# Interface changes in a nanobody against a DhaL domain-containing protein

The target was a DhaL domain-containing protein from rosids, possibly a single domain of it. The site was a largely helical surface with adjoining loops, mixing nonpolar and charged side chains.

Target sequence: MLKYHGNYLIYMVQLLQMYRGAKAILEDIKNYPLNDAAETVNEIGSTIRRAMGGTSGIIDTIFCKAAYTQLKPSSGSVVMPKQWAEALAASIAAVTKYGGASAGYRTLLDALLPASSVLQEKLNAGENPITAFVLSSEAALTGAELTKKMQAQAGRSTYVSSELLSTVPDPGAMAVATWYRVAALALQQKYKS

Starting nanobody (VHH): DVQLVESGGGLVQPGGSLRLSCAASGFISRISAMSWFRQAPGKEREFIGAIYWRYRLSYYADSEKGRFTISRDNSKNTLYLQMNSLRPEDTAVYYCAALLKPGDSEFDYTRYWGQGTLVTVSS

Predicted starting complex, target first:
């Protein structure tokens, strides 16, 4: 569980939904086809659809389905770093296309857009792929930290005043950036030698 | 610690231009982003825009697009705000802010503020 500013009911509700999704993934992971990246992403999406309700669950499911579709032609092969970057971009495009119906859709993009931009820039410049992922995760977290100045759209927290929203990071943006950062740091640690 | 010193404020006529500077010193190696804010009398502090310190990314509040440009000098650790077509409602104290990541935490950020520089737009 990562540190957030403030002790507000809205943060507690969003953290509980992330916890439900994470717990379901941990229970299902033993049955995931982990040697096939595309199918694993697809199974993660199915787990999220089952375990998470509301708009957050729908958005995360759309994210995973778009990534799966992008990665599916590489099933059975190693997915190269640029293919992961393309899958991220495809997921962002799919979530963007869905938008307008979800108050949390824009805040998710506040973390993911800078991450995708940095990832593509660094990989195209020939940067070490693990370093590129780590740098992109820093951009995600910085983007999430900046959300308290951007008057993020109200997600499920219609009862939170705009003044309060301007003093704390958006919980949805922070959650996405945190998952992205943890994944990047875990990869960095695995290939540390 | 980081110290931020804004400069370049002053009195300007409507329609005029002004360029603000923010010099960063101290433990600047951990700056992730730098931002401009402003606070008009009797109002809340308002975000203008930010620039990522180590990437070619910047962005602005929707209300300020087109008139204000944020830039930096890579060699001088200085953030700039170019303000054009100024209006009386732009009268405010302008603040520079730096967002830093402390060395022991991968997730915690600290924001440092400058003292501010006053911009008055008046006939």
């Amino acid at each position: 569980m990562l540190k957030y500013h403030g002790n507000y009911l809205i943060y507690m509700v969003q953290l509980l939904q992330m916890y439900r999704g994470a717990k379901a993934i941990l229970e299902d992971i033993k049955n995931y086809p982990l040697n096939d990246a595309a199918e694993t992403v697809n199974e993660i999406g199915s787990t999220i659809r089952r375990a998470m309700g509301g708009t957050s669950g729908i958005i995360d499911t759309i994210f995973c389905k778009a990534a799966y579709t992008q990665l599916k032609p590489s099933s059975g092969s190693v997915v190269m770093p640029k293919q992961w970057a393309e899958a991220l971009a495809a997921s962002i495009a799919a979530v963007t296309k869905y938008g307008g119906a979800s108050a949390g859709y824009r805040t998710l993009l506040d973390a993911l857009l800078p991450a995708s931009s940095v990832l593509q820039e660094k990989l195209n410049a020939g940067e070490n792929p693990i370093t590129a992922f780590v740098l992109s995760s820093e951009a995600a977290l910085t983007g999430a930290e900046l959300t308290k100045k951007m008057q993020a759209q109200a997600g499920r927290s219609t009862y939170v005043s705009s003044e309060l929203l301007s003093t704390v990071p958006d919980p949805g943006a922070m959650a996405v950036a945190t998952w992205y950062r943890v994944a990047a740091l875990a990869l960095q640690q695995k290939y540390k030698s | 610690d980081v110290q931020l010193v804004e400069s370049g404020g002053g009195l300007v006529q409507p329609g005029g231009s002004l360029r603000l500077s923010c010099a960063a010193s101290g433990f600047i190696s951990r700056i992730s982003a730098m931002s401009w804010f402003r606070q008009a009398p009797g109002k809340e502090r308002e975000f203008i825009g930010a620039i990522y310190w180590r990437y070619r990314l910047s962005y602005y509040a929707d209300s300020e697009k087109g008139r204000f440009t944020i830039s930096r000098d890579n060699s001088k650790n200085t953030l700039y705000l170019q303000m054009n077509s100024l209006r009386p409602e732009d009268t405010a104290v302008y603040y520079c802010a730096a967002l830093l990541k402390p060395g022991d935490s991968e997730f915690d950020y600290t924001r440092y503020w400058g003292q501010g520089t006053l911009v008055t737009v008046s006939s």

All structures and binding outcomes were predicted from computed models of the interface, not measured. Numbering runs sequentially along each chain rather than by an antibody scheme. Changed residues belong to the nanobody, and their contact partners to the target.

## 1. R54K, Y55M, R111E

In CDR2, R54 formed a salt bridge with target E138, while Y55 hydrogen-bonded to E138 and lay against V118, K122 and L135. R111 in CDR3 touched K149. The mutant was predicted to bind worse than the start. It had no reliable pose, and the loss could not be assigned to one change.

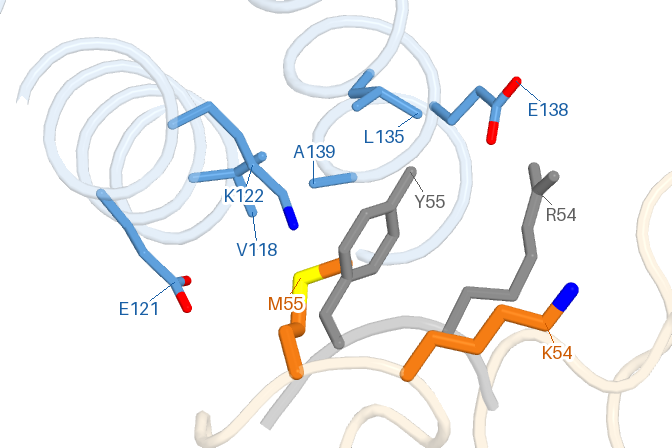
Y55M and R54K near target V118, K122, L135 and E138, with old side chains gray, new ones orange and target residues blue. In every panel, a dashed line is a polar contact in that particular model; the text follows the consensus of the predictions, so the two can differ.

## 2. Y55T

This change replaced only the ring covering V118, K122 and L135. Predicted affinity decreased sharply. No dependable pose emerged, but threonine was probably too short to span that patch or reach E138.

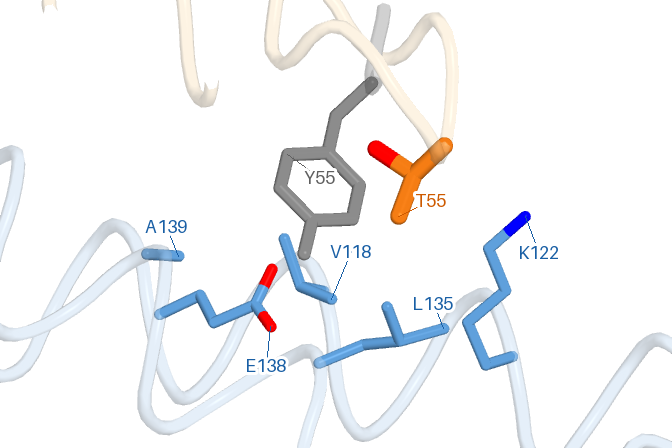
Y55T beside target V118, K122, L135 and E138.

## 3. A50I, R54K, L57Y

Within CDR2, A50 touched L146, R54 paired with E138, and L57 rested on P114 and S117. The modelled interface deteriorated greatly, leaving the nanobody's placement uncertain. Added bulk at 50 or 57, or a weakened salt bridge, could have contributed.

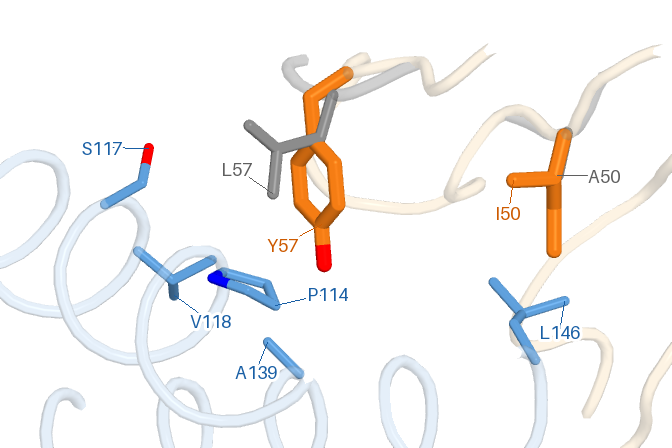
L57Y and A50I, laid onto the earlier pose, near target P114, S117 and L146.

## 4. R54N, L57V, L99Y

R54 supplied the charge opposite E138, L57 met P114 and S117, and L99 in CDR3 grazed T142 and E145. Together, the changes were expected to hurt badly. Asparagine removed the charge and tyrosine added bulk, but without a credible pose the cause remained open.

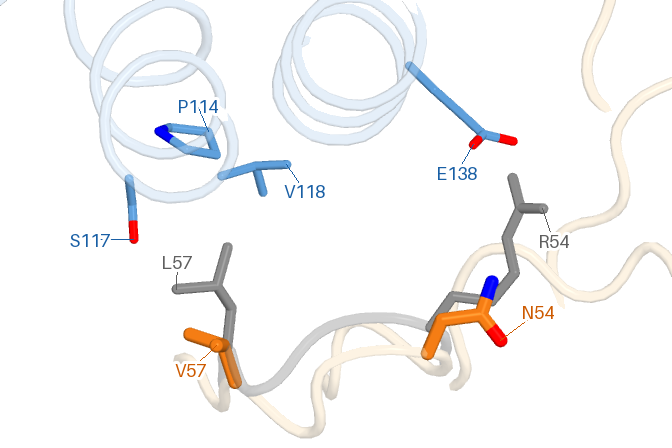
L57V and R54N, superimposed on the earlier pose, near target P114, S117 and E138.

## 5. Y52E, Y55D, E106M

Y52 in CDR2 sat among P114, A139, T142 and L146 and hydrogen-bonded to the G143 backbone. Y55 covered the V118 patch, while E106 in CDR3 paired with R181 and touched L185. Binding was predicted to be far worse, and no pose was trustworthy. Acids in place of the rings were plausibly costly to bury, especially near target E138.

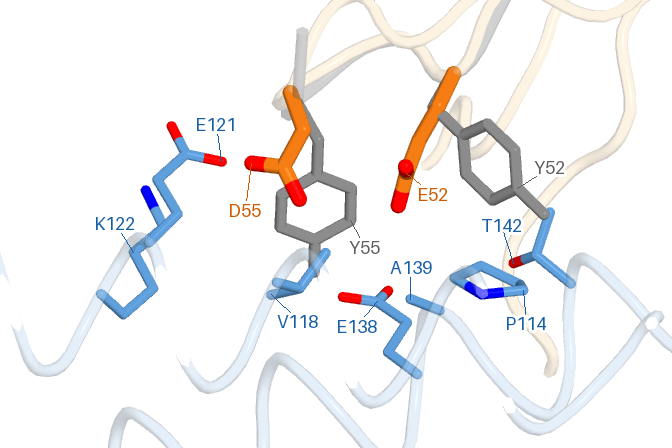
Y52E and Y55D, placed on the earlier pose, near target P114, V118, E138 and T142.

## 6. L57V

The leucine contacting P114 and S117 was shortened on its own. Predicted affinity decreased steeply, so the start remained the best design so far. There was no reliable pose to explain so large an effect.

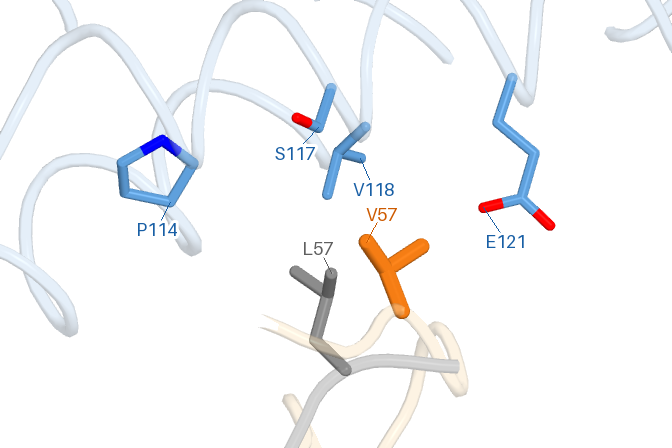
L57V beside target P114, S117, V118 and E121.

## 7. Y52F, K101R, R111W

Y52 had bonded to the G143 backbone, K101 in CDR3 lay near the like-charged R181, and R111 touched K149. The modelled interface improved, and this mutant became the best design so far.

F52 kept the ring's packing without the hydrogen bond, and R101 only brushed E138. W111 lay across E145, L146 and K149 and hydrogen-bonded to E145. Nanobody Y109 gained packing against T142, although E106 and F107 lost contact with R181. Broader packing, reduced repulsion or easier burial of the ring might have helped, but no change was tested alone.

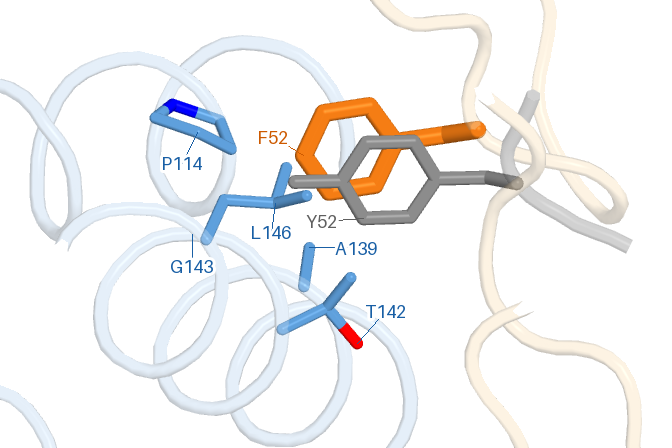
Y52F among target P114, A139, T142, G143 and L146.

## 8. S32A

S32 in CDR1 made only glancing contact with T142. Predicted affinity was essentially unchanged, and serine was kept. Alanine touched T142 just as lightly, suggesting that the hydroxyl contributed little.

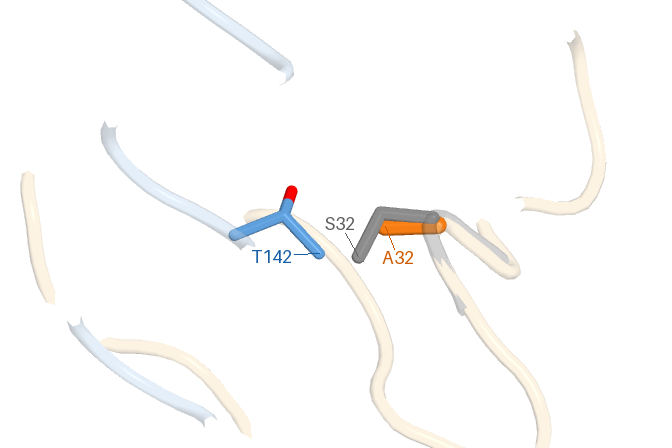
S32A beside target T142.

## 9. Y55R, L57V, Y59K

Y55 covered V118, K122 and L135 and bonded to the L135 backbone. L57 met P114 and S117, and Y59, also in CDR2, touched M150. This combination was expected to hurt and was dropped.

In a shifted pose, R55 paired with E138 and K59 with D110, while V57 touched only P114. Nanobody W111 lost its hydrogen bond to E145. The new salt bridges apparently did not repay the lost packing and hydrogen bonds.

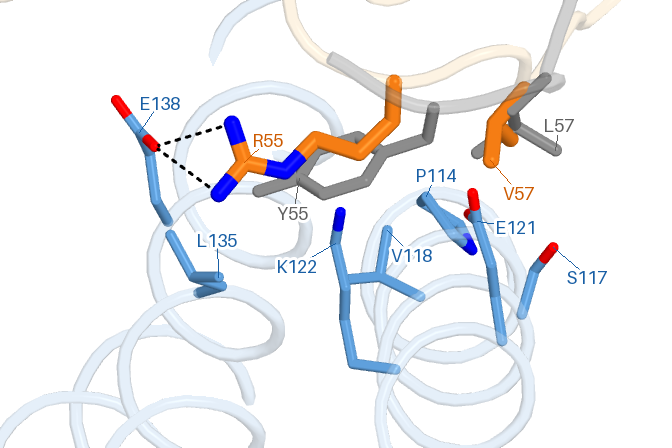
Y55R and L57V near target P114, V118, L135 and E138.

## 10. W111H

W111 spanned E145, L146 and K149. The mutant was predicted to bind about as well, and tryptophan stayed. Histidine preserved the E145 hydrogen bond and leaned on K148 and K149, so a smaller ring with a donor seemed sufficient.

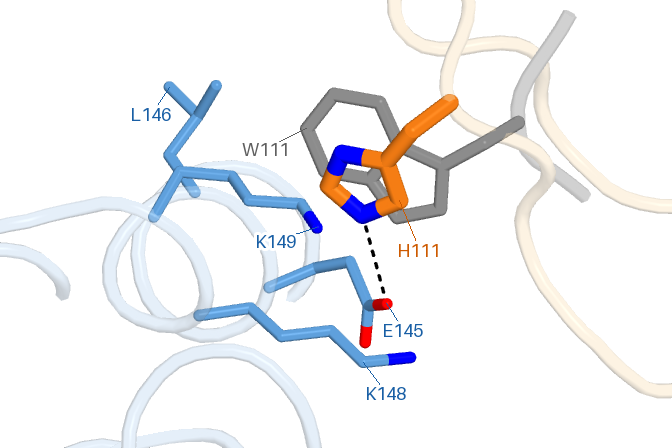
W111H near target E145, L146, K148 and K149.

## 11. S32Y, F52T, Y55M

S32 skimmed T142, F52 nestled among P114, A139, T142 and L146, and Y55 covered the V118 patch. The modelled interface deteriorated severely, with no convincing pose. Loss of the CDR2 rings was a likely cause, though crowding at 32 could not be excluded.

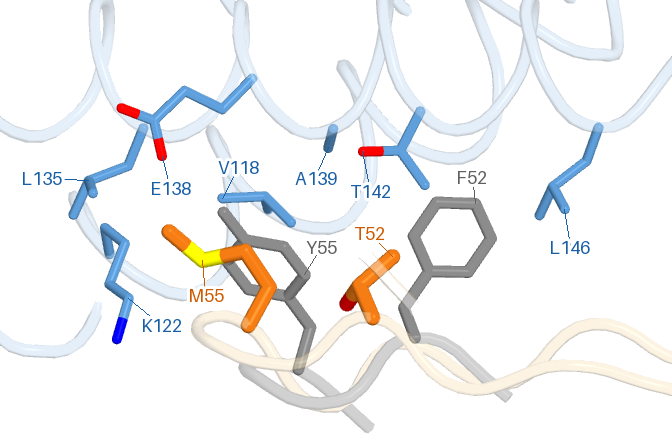
Y55M and F52T near target V118, L135, A139 and L146.

## 12. R54K, R101P, Y109P

R54 paired with E138, which R101 brushed. Y109 in CDR3 lay along L141, T142 and E145, hydrogen-bonding to T142. Predicted affinity hardly moved, and the changes were not retained.

K54 had no stable contact, P101 met E138, and P109 touched only E145. As the pose shifted, nanobody R30 took over the E138 salt bridge and L99 settled against T142, perhaps offsetting the losses.

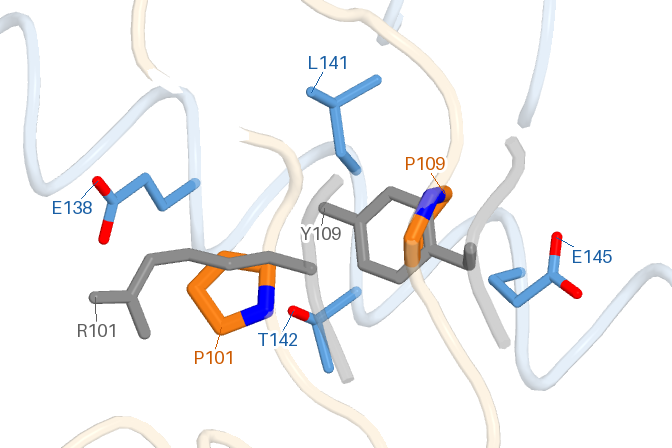
Y109P and R101P near target E138, L141, T142 and E145.

## 13. L57V

The leucine on P114 and S117 was shortened again, now alongside F52, R101 and W111. The mutant was predicted to bind far better and became the best design so far.

V57 contacted S117 and V118. Nanobody F47, F52 and Y59 gained contacts with G104, G143 and A103, respectively, while A50 left L146 and Y59 left M150. The same change had been strongly unfavorable in mutant 6, so valine may have allowed closer seating only with some or all of the changes from mutant 7.

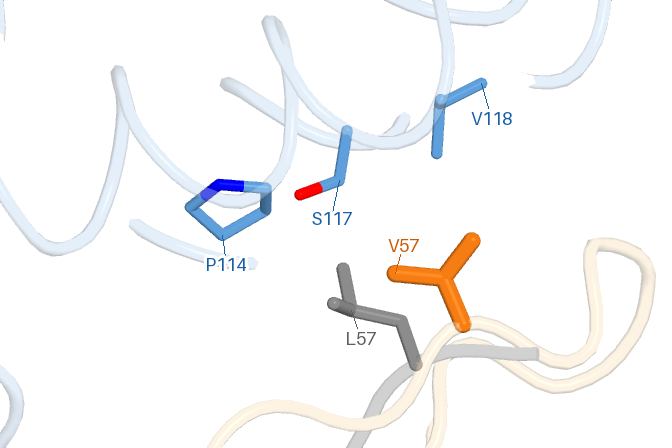
L57V beside target P114, S117 and V118.

## 14. F52N, V57F, Y109Q

F52 lay between P114 and the helix bearing T142, V57 touched S117 and V118, and Y109 bonded to T142. A large decrease in predicted affinity followed.

The pose shifted, leaving N52 with scant contact and F57 against A103, L113 and P114. Q109 retained the T142 hydrogen bonds, but nanobody R54 lost E138 and Y55 lost L135. Disruption of CDR2 seemed the likeliest explanation.

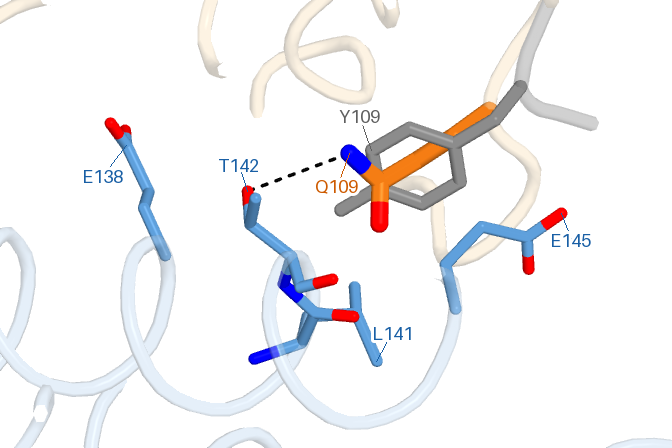
Y109Q near target E138, L141, T142 and E145.

## 15. Y109L

Y109 had covered L141, T142 and E145, bonding to the backbone and side chain of T142. Leucine was expected to hurt and was not adopted. It reached only E145, implicating lost packing, lost hydrogen bonds or both.

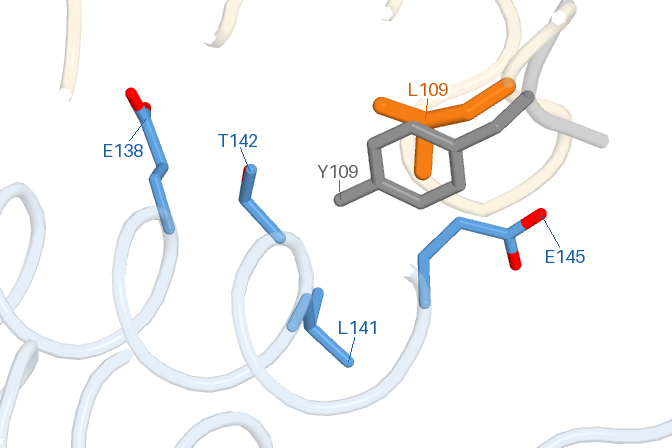
Y109L beside target L141, T142 and E145.

## 16. Y109F

This change removed just the hydroxyl from the tyrosine bonded to T142. The modelled interface held about level, and tyrosine was retained. Phenylalanine still covered L141, T142 and E145, suggesting that in this pose ring packing mattered more than the hydrogen bonds.

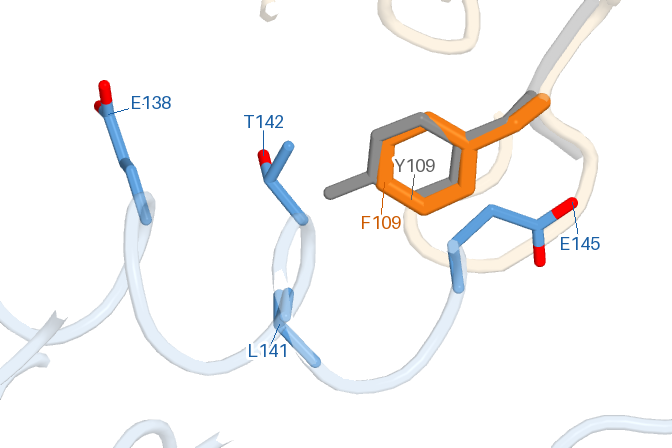
Y109F beside target L141, T142 and E145.

## Final design and target preferences

Mutant 13 was the best overall. It carried Y52F, L57V, K101R and R111W and was predicted to bind far better than the start.

Final sequence: DVQLVESGGGLVQPGGSLRLSCAASGFISRISAMSWFRQAPGKEREFIGAIFWRYRVSYYADSEKGRFTISRDNSKNTLYLQMNSLRPEDTAVYYCAALLRPGDSEFDYTWYWGQGTLVTVSS

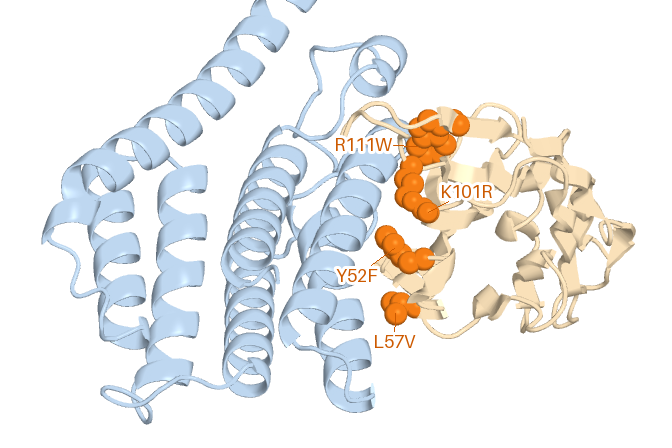
The final complex, with the target pale blue, the nanobody pale orange and side chains differing from the start as orange spheres.

In the final model, nanobody Y59 hydrogen-bonded to D110, and E106 again paired with R181. Framework residues F47, D62 and S63 contacted the target's loops.

The predictions favored aromatic side chains against the target's helices: phenylalanine at nanobody position 52, tyrosine at 55, tyrosine or phenylalanine at 109, and tryptophan or histidine at 111 to bond with E145. They also favored a positive partner for target E138, usually R54. Valine was preferred at 57 only once F52, R101 and W111 were present.

The predictions disfavored threonine at 55, leucine at 109, and every combination that removed a ring at 52 or 55 or placed one at 57, even when new salt bridges formed. Loss of the ring at 109 was tolerated only with accompanying changes and a shifted pose.